Designing a Minibinder Strand and Two Helices Against a LytTR-Type Domain

The target is the HTH LytTR-type domain-containing protein from Putridiphycobacter roseus.

Target sequence: MTYRITNDSIIVSRSSMFLTIDSIIRKDTILYKAKVDYNTIDNIDSLQLTNLRNDYYNKCILITSGNEYFVSIKTKKGVKSIHLHHYYLKQVEDLIAEINKLLPEKYAVRYLSEATEQNCN

Starting binder sequence: QRLERLVQELAQDFIREFEAALQEPNSIFIYPGPAPPPEEENGEMAEVERLFREIMRELFRELAAR

Predicted structure:
């Protein structure tokens, strides 16, 4: 699933893939859309996510599925992209908590907690 | 080899649409990786999903390095 936050909306989408004889077809479906107020935008801005590194990879984890996150932020200077692979960051936890306040439980984003993941450097 | 090429093309199309979706100022996009397979990894669609995840990881890492 993908989550997009704009100045006025949060949009939850799903991509489904279907294999045909000659190709793979991708279908995107909007699952949920809601309004976002200015306080939510200010709270997210206060997290200063653009100060993070571009890549956080936990070398101790060999599992390729789950607990992987790609976060991209459009700024006036360009796009800041952050990749997390089984890596805990408090700023990302706080971002996801703000997002989950806007979502029904069934669309909530799961993320690590400090107690559940040991980061390796 | 044929399957990997098809998945590569699909993933590149996704990244193009992703970049286009970020045209609005102050927009934030979050992509949690595809859900893990629920049970078995058997079958051609399971291979497609695994390839897509691996290729998407590499493409997003390249995007993040810019």
């Amino acid at each position: 699933m993908t989550y997009r936050i704009t100045n006025d909306s949060i949009i939850v989408s799903r991509s489904s893939m279907f294999l045909t004889i000659d190709s793979i077809i991708r279908k995107d479906t909007i699952l949920y859309k809601a309004k976002v107020d200015y306080n939510t935008i200010d709270n997210i801005d206060s997290l200063q996510l653009t100060n993070l590194r571009n890549d956080y990879y936990n070398k101790c984890i060999l599992i390729t599925s789950g607990n992987e996150y790609f976060v991209s932020i459009k700024t006036k200077k360009g796009v800041k992209s952050i990749h997390l692979h089984h890596y805990y960051l408090k700023q990302v936890e706080d971002l996801i908590a703000e997002i989950n306040k806007l979502l029904p439980e069934k669309y909530a984003v799961r993320y690590l907690s400090e107690a559940t993941e040991q980061n390796c450097n | 080899q044929r399957l990997e090429r098809l998945v590569q093309e699909l993933a590149q199309d996704f990244i193009r649409e992703f970049e286009a979706a970020l045209q609005e100022p102050n927009s934030i996009f979050i992509y949690p990786g595809p859900a893990p397979p629920p049970e078995e990894e058997n079958g051609e669609m399971a291979e497609v999903e695994r390839l897509f995840r691996e290729i998407m990881r590499e493409l997003f890492r390249e995007l993040a390095a810019r």

Every structure and every verdict below is computed by a structure prediction model, and none of it has been measured in a laboratory.

1. The first design carries the swaps N26S/I28V, and it is predicted to improve binding over the starting sequence. N26 sits in the loop before the binder's strand, where its backbone pairs with K74 of the target; S26 makes only light contacts there. I28, on the strand, pairs through its backbone with target I5 and packs on I73. V28 keeps both contacts and adds I44, and the backbones of binder L22 and E24 now hydrogen-bond to K74. Valine probably suits this spot because it is still hydrophobic, though the two swaps cannot be credited separately. Both carry forward.

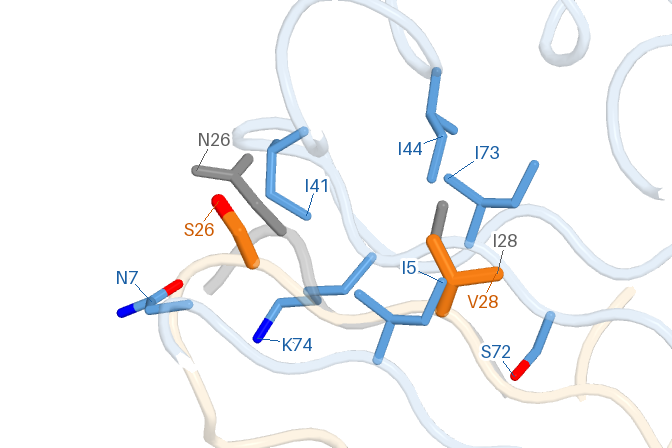
N26S/I28V beside target residues I5, N7, I41, I44, S72, I73 and K74, with the old side chains in gray, the new ones in orange and the target in blue. Here and below, any dashes link polar atoms that lie close in one sampled model; a bond that most other predictions lack is treated as absent in the text.

2. The next design makes one swap, V28N, at the strand position just changed. It comes out far behind the running best in the prediction, so V28 stays. V28 packs on I44 and I73 of the target while its backbone pairs with I5. The model cannot place the asparagine variant reliably, so its contacts are unknown. The likely reason is polarity: an amide is a poor match for a pocket lined with isoleucines.

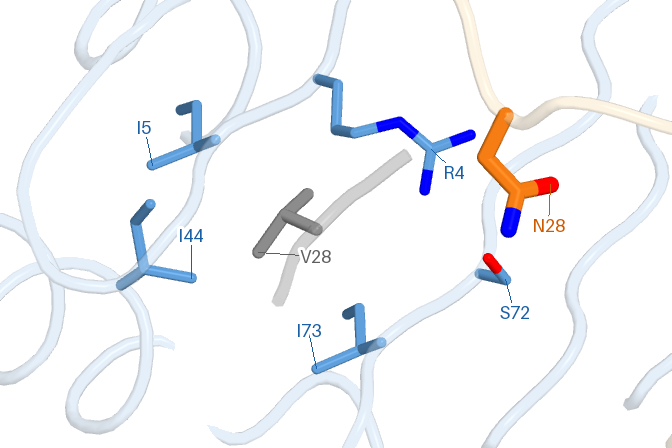
V28N laid onto the earlier design's pose, near target residues R4, I5, I44, S72 and I73.

3. Three strand swaps come together here, F29K/Y31E/G33L, and the prediction puts the design far behind the running best. F29 packs on target T2, and Y31 on T2 and F70. All three residues also pair by backbone with the target, at S72, F70 and E68 in turn. No dependable pose exists for the variant. Replacing two aromatic side chains with charged ones probably costs hydrophobic contact, but the trial cannot separate that from the effect of G33L. None of the three is kept.

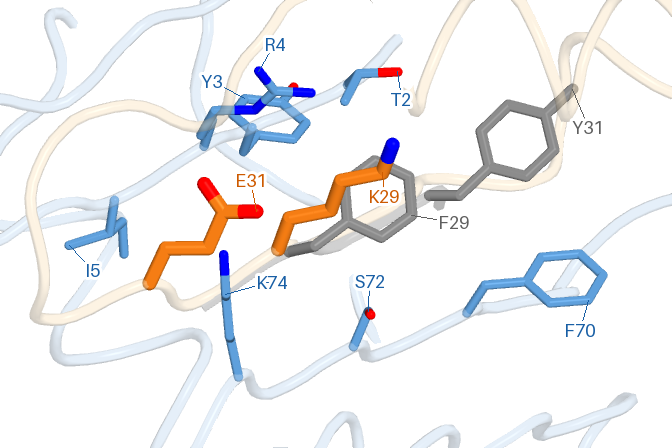
F29K/Y31E on the binder's strand, with target residues T2, Y3, R4, I5, F70, S72 and K74.

4. This design combines L3E/L22A/E44A, and it is predicted to impair binding relative to the running best. L3 and L22 lie on the first helix, E44 on the second. L3 and E44 both pack on target L19, while L22 packs on V79 and hydrogen-bonds to K74 through its backbone. The variant's pose is too uncertain to read. A plausible cause is the loss of hydrophobic surface facing L19 and V79, though no single swap can be blamed. The running best is unchanged.

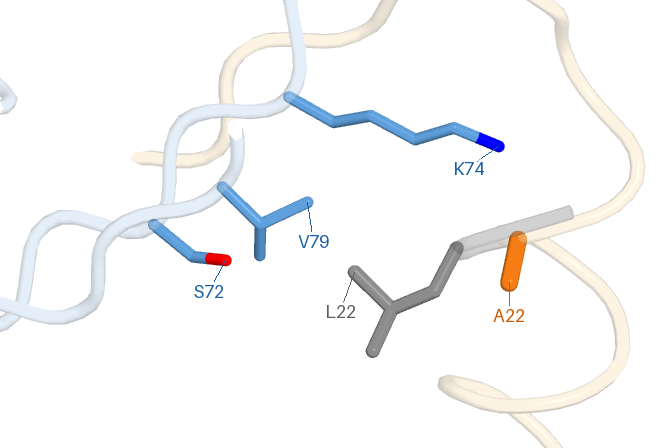
L22A on the binder's first helix, with target residues S72, K74 and V79.

5. A single swap on the first helix, L6D, comes out ahead of the running best in the prediction. L6 packs on target D22, S23 and I24; D6 keeps only the contact with I24. Elsewhere, binder F14 gains T2, and F18 gains F70 and S72, while R2, L3 and L10 each lose a contact. An acidic group beside D22 is not an obvious gain, so the local contacts do not explain the result. D6 carries forward all the same.

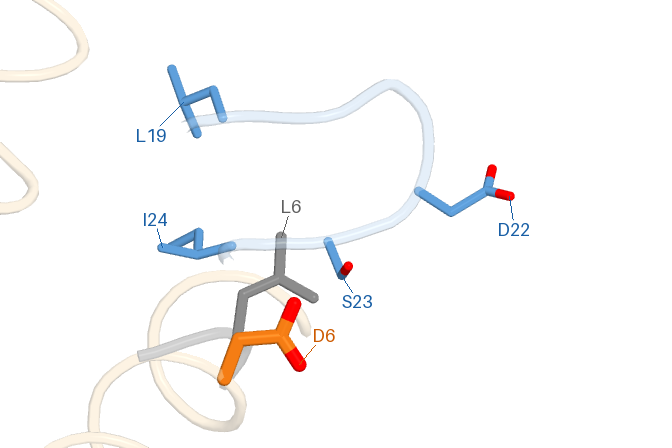
L6D on the binder's first helix, with target residues L19, D22, S23 and I24.

6. G33L now appears alone, at the far end of the strand, and it is predicted to impair binding. G33 makes only slight contact with target E68. L33 pairs with E68 by backbone and packs on it, and L10, Q23 and P36 of the binder also gain contacts. Against that, F14 loses T2, F18 loses F70 and L22 loses V79. Those lost helix contacts may outweigh the local gain. The running best keeps G33.

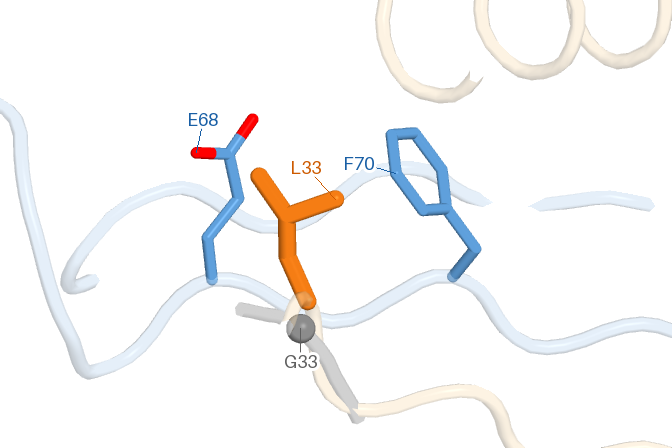
G33L on the binder's strand, with target residues E68 and F70.

7. The swaps D13N/V48S/F60K span both helices, and together they leave the design far behind the running best in the prediction. D13, on the first helix, only grazes target R26. V48 and F60, on the second, do more: V48 packs on M17 and I24, and F60 on F70, S81, I82 and H83. The variant has no trustworthy pose. Putting a polar and a charged side chain where two hydrophobic ones sat is the likely problem, with the shares unknown. All three swaps are dropped.

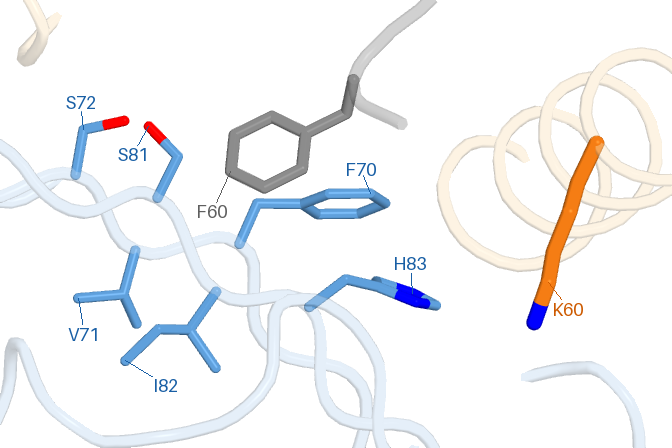
F60K laid onto the earlier design's pose, near target residues F70, V71, S72, S81, I82 and H83.

8. Y31N/A35P pairs a strand swap with one in the loop that follows, and the design comes out behind the running best. Y31 packs on target T2 and F70. N31 keeps the backbone pairing with F70, and its side chain hydrogen-bonds to T2 and to the backbone of M1, but the packing is gone. Position 35 has no steady contact with either residue. The loss of aromatic surface against F70 may matter more than the new hydrogen bonds, although A35P could contribute. Neither swap is retained.

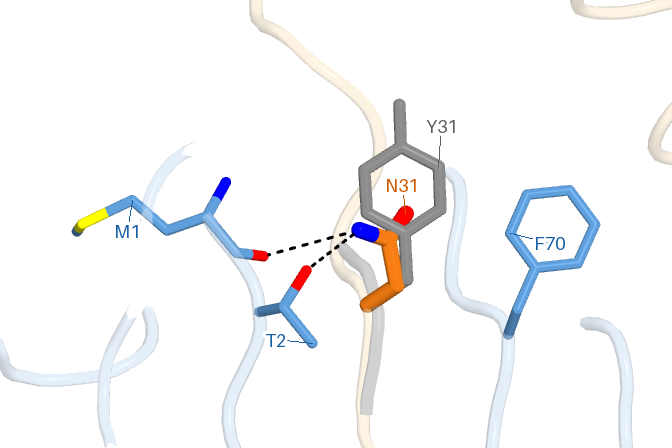
Y31N on the binder's strand, with target residues M1, T2 and F70.

9. Here the swaps are I30Y/P36N/L63N, and the design is predicted to impair binding by a large margin. I30, in the middle of the strand, pairs by backbone with target Y3 and packs on V71, L95 and I99. P36, in the loop, has no steady contact, and L63, on the second helix, lightly touches S72 and S81. No pose of the variant can be relied on. Tyrosine may be too large for the space I30 fills, but the trial does not isolate it. The running best stands.

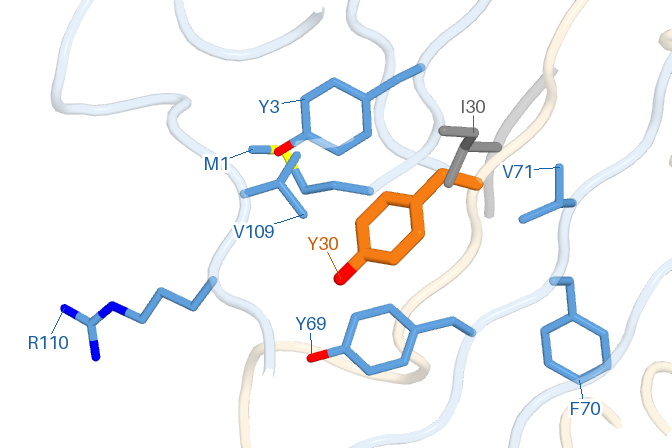
I30Y on the binder's strand, with target residues M1, Y3, Y69, F70, V71, V109 and R110.

10. R16A/A20E/P32A leaves the prediction about level with the running best. R16, on the first helix, touches nothing on the target, and neither does A16. E20, on the same helix, forms a salt bridge with target R4 that alanine could not. On the strand, P32 packs on Y3 and Y69; A32 keeps Y69 and gains a backbone pairing with M1. An exposed salt bridge often adds little, which may be why these gains do not show. The set is not carried forward.

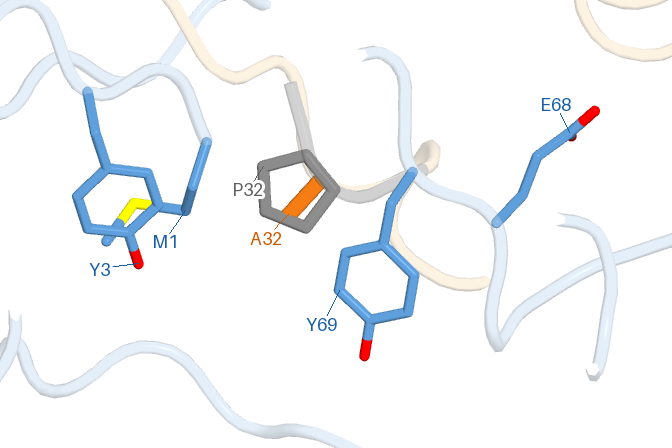
P32A on the binder's strand, with target residues M1, Y3, E68 and Y69.

11. The swaps E17Q/E44I/R57M put the design far behind the running best. On the first helix, E17 forms a salt bridge with target R26, and Q17 replaces it with a hydrogen bond. On the second, E44 packs on L19, which I44 hardly reaches. R57 has a salt bridge with E68, a side-chain hydrogen bond to the backbone of T64, and packing on F70 and H83; M57 packs only on E68 and Y69. Methionine has no charge to offer E68, a probable part of the loss, but the swaps remain entangled. All are discarded.

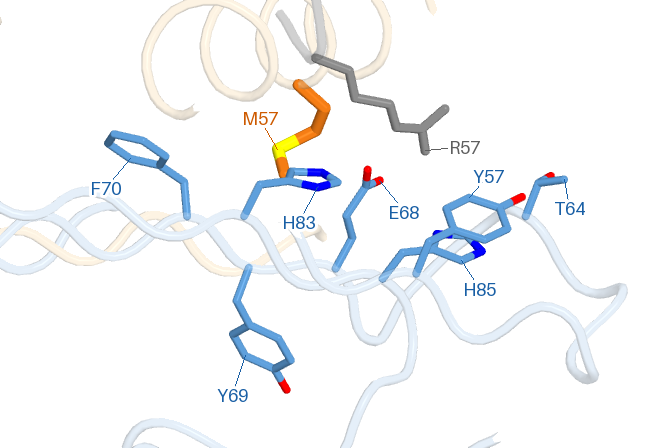
R57M on the binder's second helix, with target residues Y57, T64, E68, Y69, F70, H83 and H85.

12. This design brings together S27Q/F29M/F60Y, and it too is predicted to be far worse than the running best. On the strand, Q27 keeps S27's backbone pairing with target K74 and adds packing on R4 and T6, while M29 keeps T2 but loses the Y3 and R4 contacts of F29. On the second helix, Y60 retains all of F60's packing and adds hydrogen bonds to S72 and to the backbones of V71 and S72. Binder F14, V28 and Y31 each lose a contact. These changes do not account for so large a drop. The running best is unaltered.

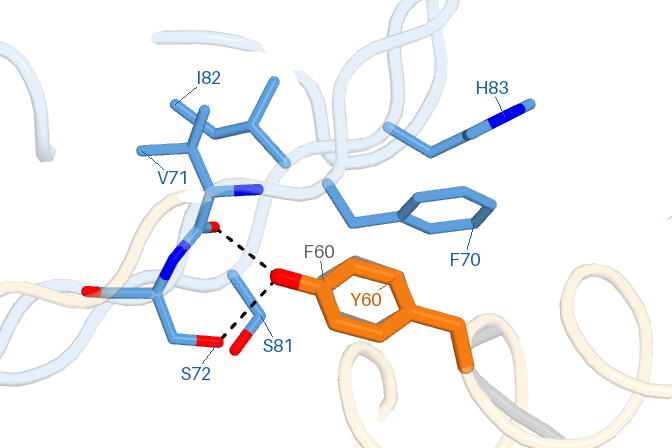
F60Y on the binder's second helix, with target residues F70, V71, S72, S81, I82 and H83.

13. With S26D/I30S/F60H, the prediction again falls far behind the running best. S26, in the loop, packs on target I41. I30, on the strand, packs on V71, L95 and I99, and F60, on the second helix, on F70, S81, I82 and H83. The variant's own contacts cannot be read with confidence. All three swaps bring in a more polar or charged side chain next to hydrophobic target residues, a likely but undivided cause. None is adopted.

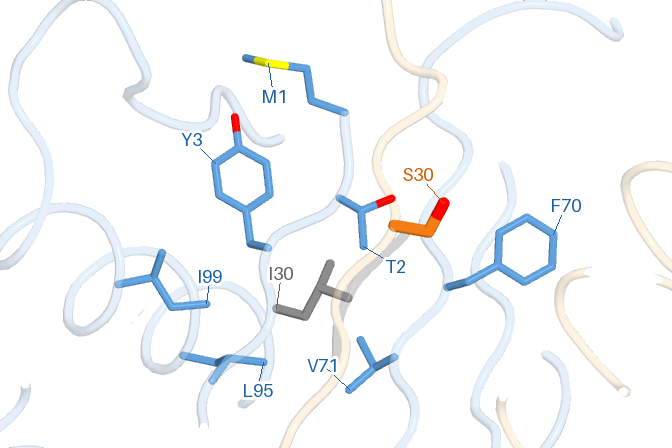
I30S on the binder's strand, with target residues M1, T2, Y3, F70, V71, L95 and I99.

14. L63F is a lone swap near the end of the second helix, and it is predicted to impair binding severely. L63 only brushes target S72 and S81, whereas F63 packs on S81. Other contacts shift: L10 and F52 of the binder gain R26, but E24 loses its backbone hydrogen bond to K74, V28 its packing on I5 and M56 its packing on F70. The larger ring may crowd this spot and disturb its surroundings. L63 remains.

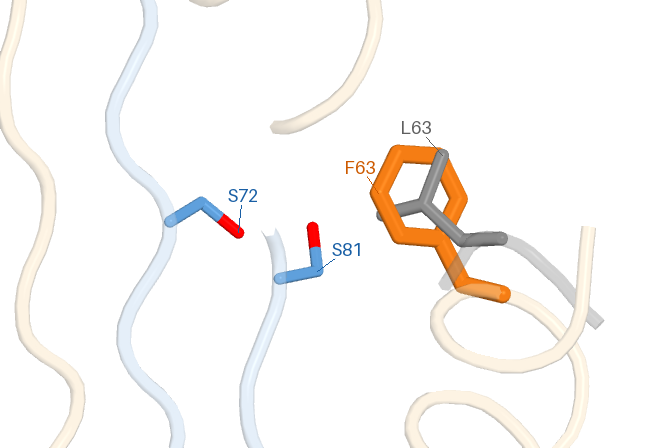
L63F on the binder's second helix, with target residues S72 and S81.

15. F14Q/P32A/E44F touches the first helix, the strand and the second helix, and the design comes out ahead of the running best. F14 packs on target T2 and R26, which Q14 meets only lightly. A32 swaps the Y3 contact for a backbone pairing with M1 and keeps Y69. F44 packs on L19, as E44 did. D6 also gains S23 and a side-chain hydrogen bond to the backbone of I24, and L10 gains I25. A phenylalanine facing L19 is a sensible hydrophobic match, but the improvement belongs to the set. All three carry forward.

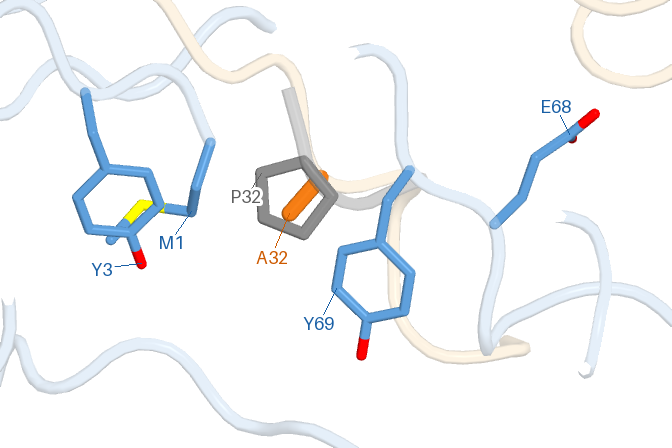
P32A on the binder's strand, with target residues M1, Y3, E68 and Y69.

16. Y31N returns by itself, and the prediction shows no real difference from the running best. Here N31 still packs on target T2 and F70 and keeps the backbone pairing with F70, just as Y31 does. Unchanged contacts probably explain the unchanged outcome. Y31 is kept.

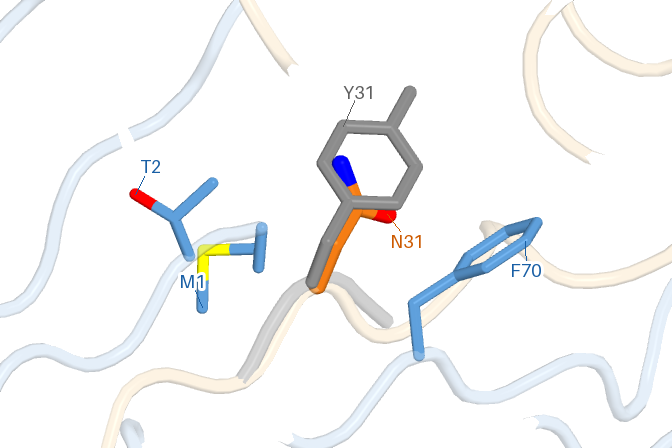
Y31N on the binder's strand, with target residues M1, T2 and F70.

17. R16A, tried alone on the first helix, is also predicted to bind about as well as the running best. Neither arginine nor alanine makes a steady contact with the target at this position, so there is little interaction to lose. R16 stays in place.

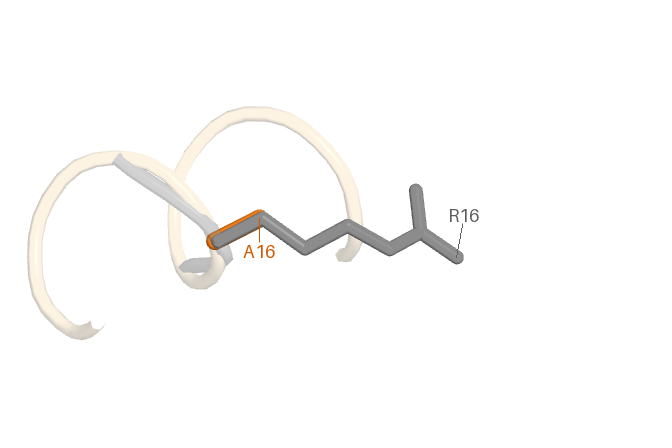
R16A on the binder's first helix, where no target residue is close enough to be drawn.

18. G33L is tested once more, now in the background that contains Q14, A32 and F44, and it is predicted to improve binding. L33 keeps G33's backbone pairing with target E68 and packs on F70. Nearby, A35 packs on G66 and hydrogen-bonds to N67 through its backbone, and R50 packs on T64; A64 loses its backbone hydrogen bond to N54. Leucine against the aromatic F70 is a likely source of the gain. In the earlier attempt it packed on E68 instead. L33 carries forward.

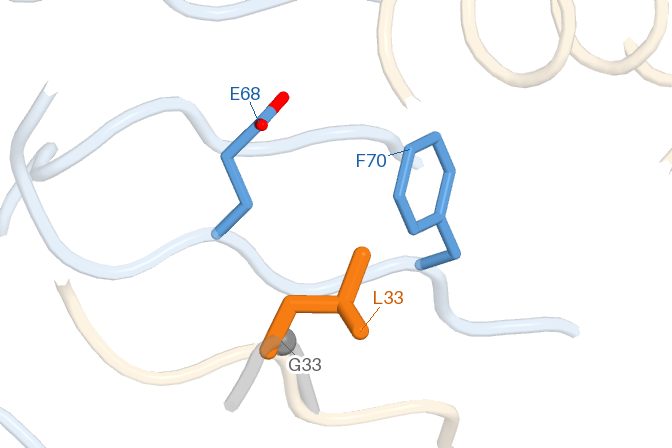
G33L on the binder's strand, with target residues E68 and F70.

19. F29M, alone on the strand, comes out level with the running best. M29 keeps the packing on target T2 and the backbone pairing with S72, but loses R4. R2 gains D22, while F18, L22 and Y31 each give up a contact. Methionine is also large and hydrophobic, which may be why it serves about as well. F29 is retained.

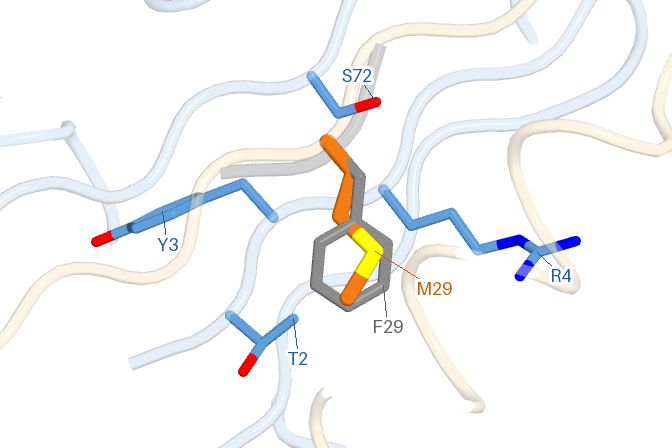
F29M on the binder's strand, with target residues T2, Y3, R4 and S72.

The overall best is therefore the design completed by G33L, which carries N26S/I28V/L6D/F14Q/P32A/E44F/G33L and is predicted to bind far better than the starting sequence.

Final binder sequence: QRLERDVQELAQDQIREFEAALQEPSSVFIYALPAPPPEEENGFMAEVERLFREIMRELFRELAAR

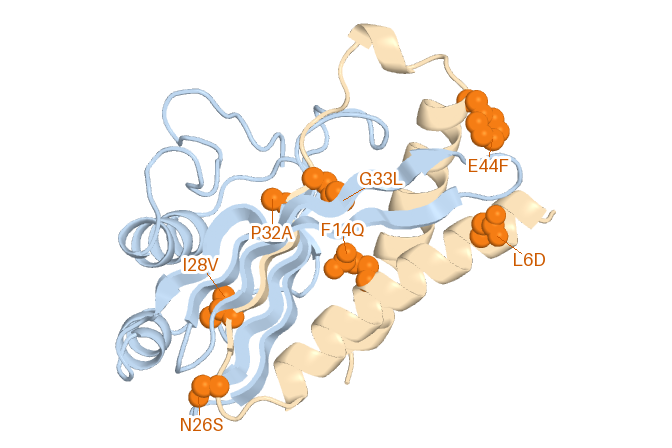
The whole final complex, with the target in pale blue, the binder in pale orange and the side chains that differ from the start as orange spheres.

What this target wants from a binder, as far as the predictions show, is first a strand that pairs with its own strands through the backbone, with hydrophobic side chains on it. Position 28 gives the clearest lesson: valine serves well beside I5 and I73, and asparagine alone is heavily penalized. Position 30 seems to want isoleucine against V71 and I99, since tyrosine and serine appear only in designs that fall far behind, though always with other swaps. Positions 29 and 31 are more forgiving: methionine and asparagine, respectively, are tolerated when tried alone, while lysine and glutamate there appear only in one poor combination. Leucine at 33 is favored in the final background but not in an earlier one, so its value depends on its surroundings.

The helices supply the rest. On the second, phenylalanine at 60 covers F70 and I82, and every design that replaces it does badly, always in company. Leucine at 63 should not grow to phenylalanine. Arginine at 57 answers E68, and glutamate at 17, on the first helix, answers R26; the one design that removes both charges fares poorly. Phenylalanine at 44, facing L19, belongs to a successful set, as do glutamine at 14 and alanine at 32, but none is proven alone. Aspartate at 6 is favored for reasons the contacts leave open, and position 16 is free to vary. Above all, the predictions favor avoiding polar or charged side chains where the binder meets the target's hydrophobic residues, and avoiding added bulk where the fit is already close.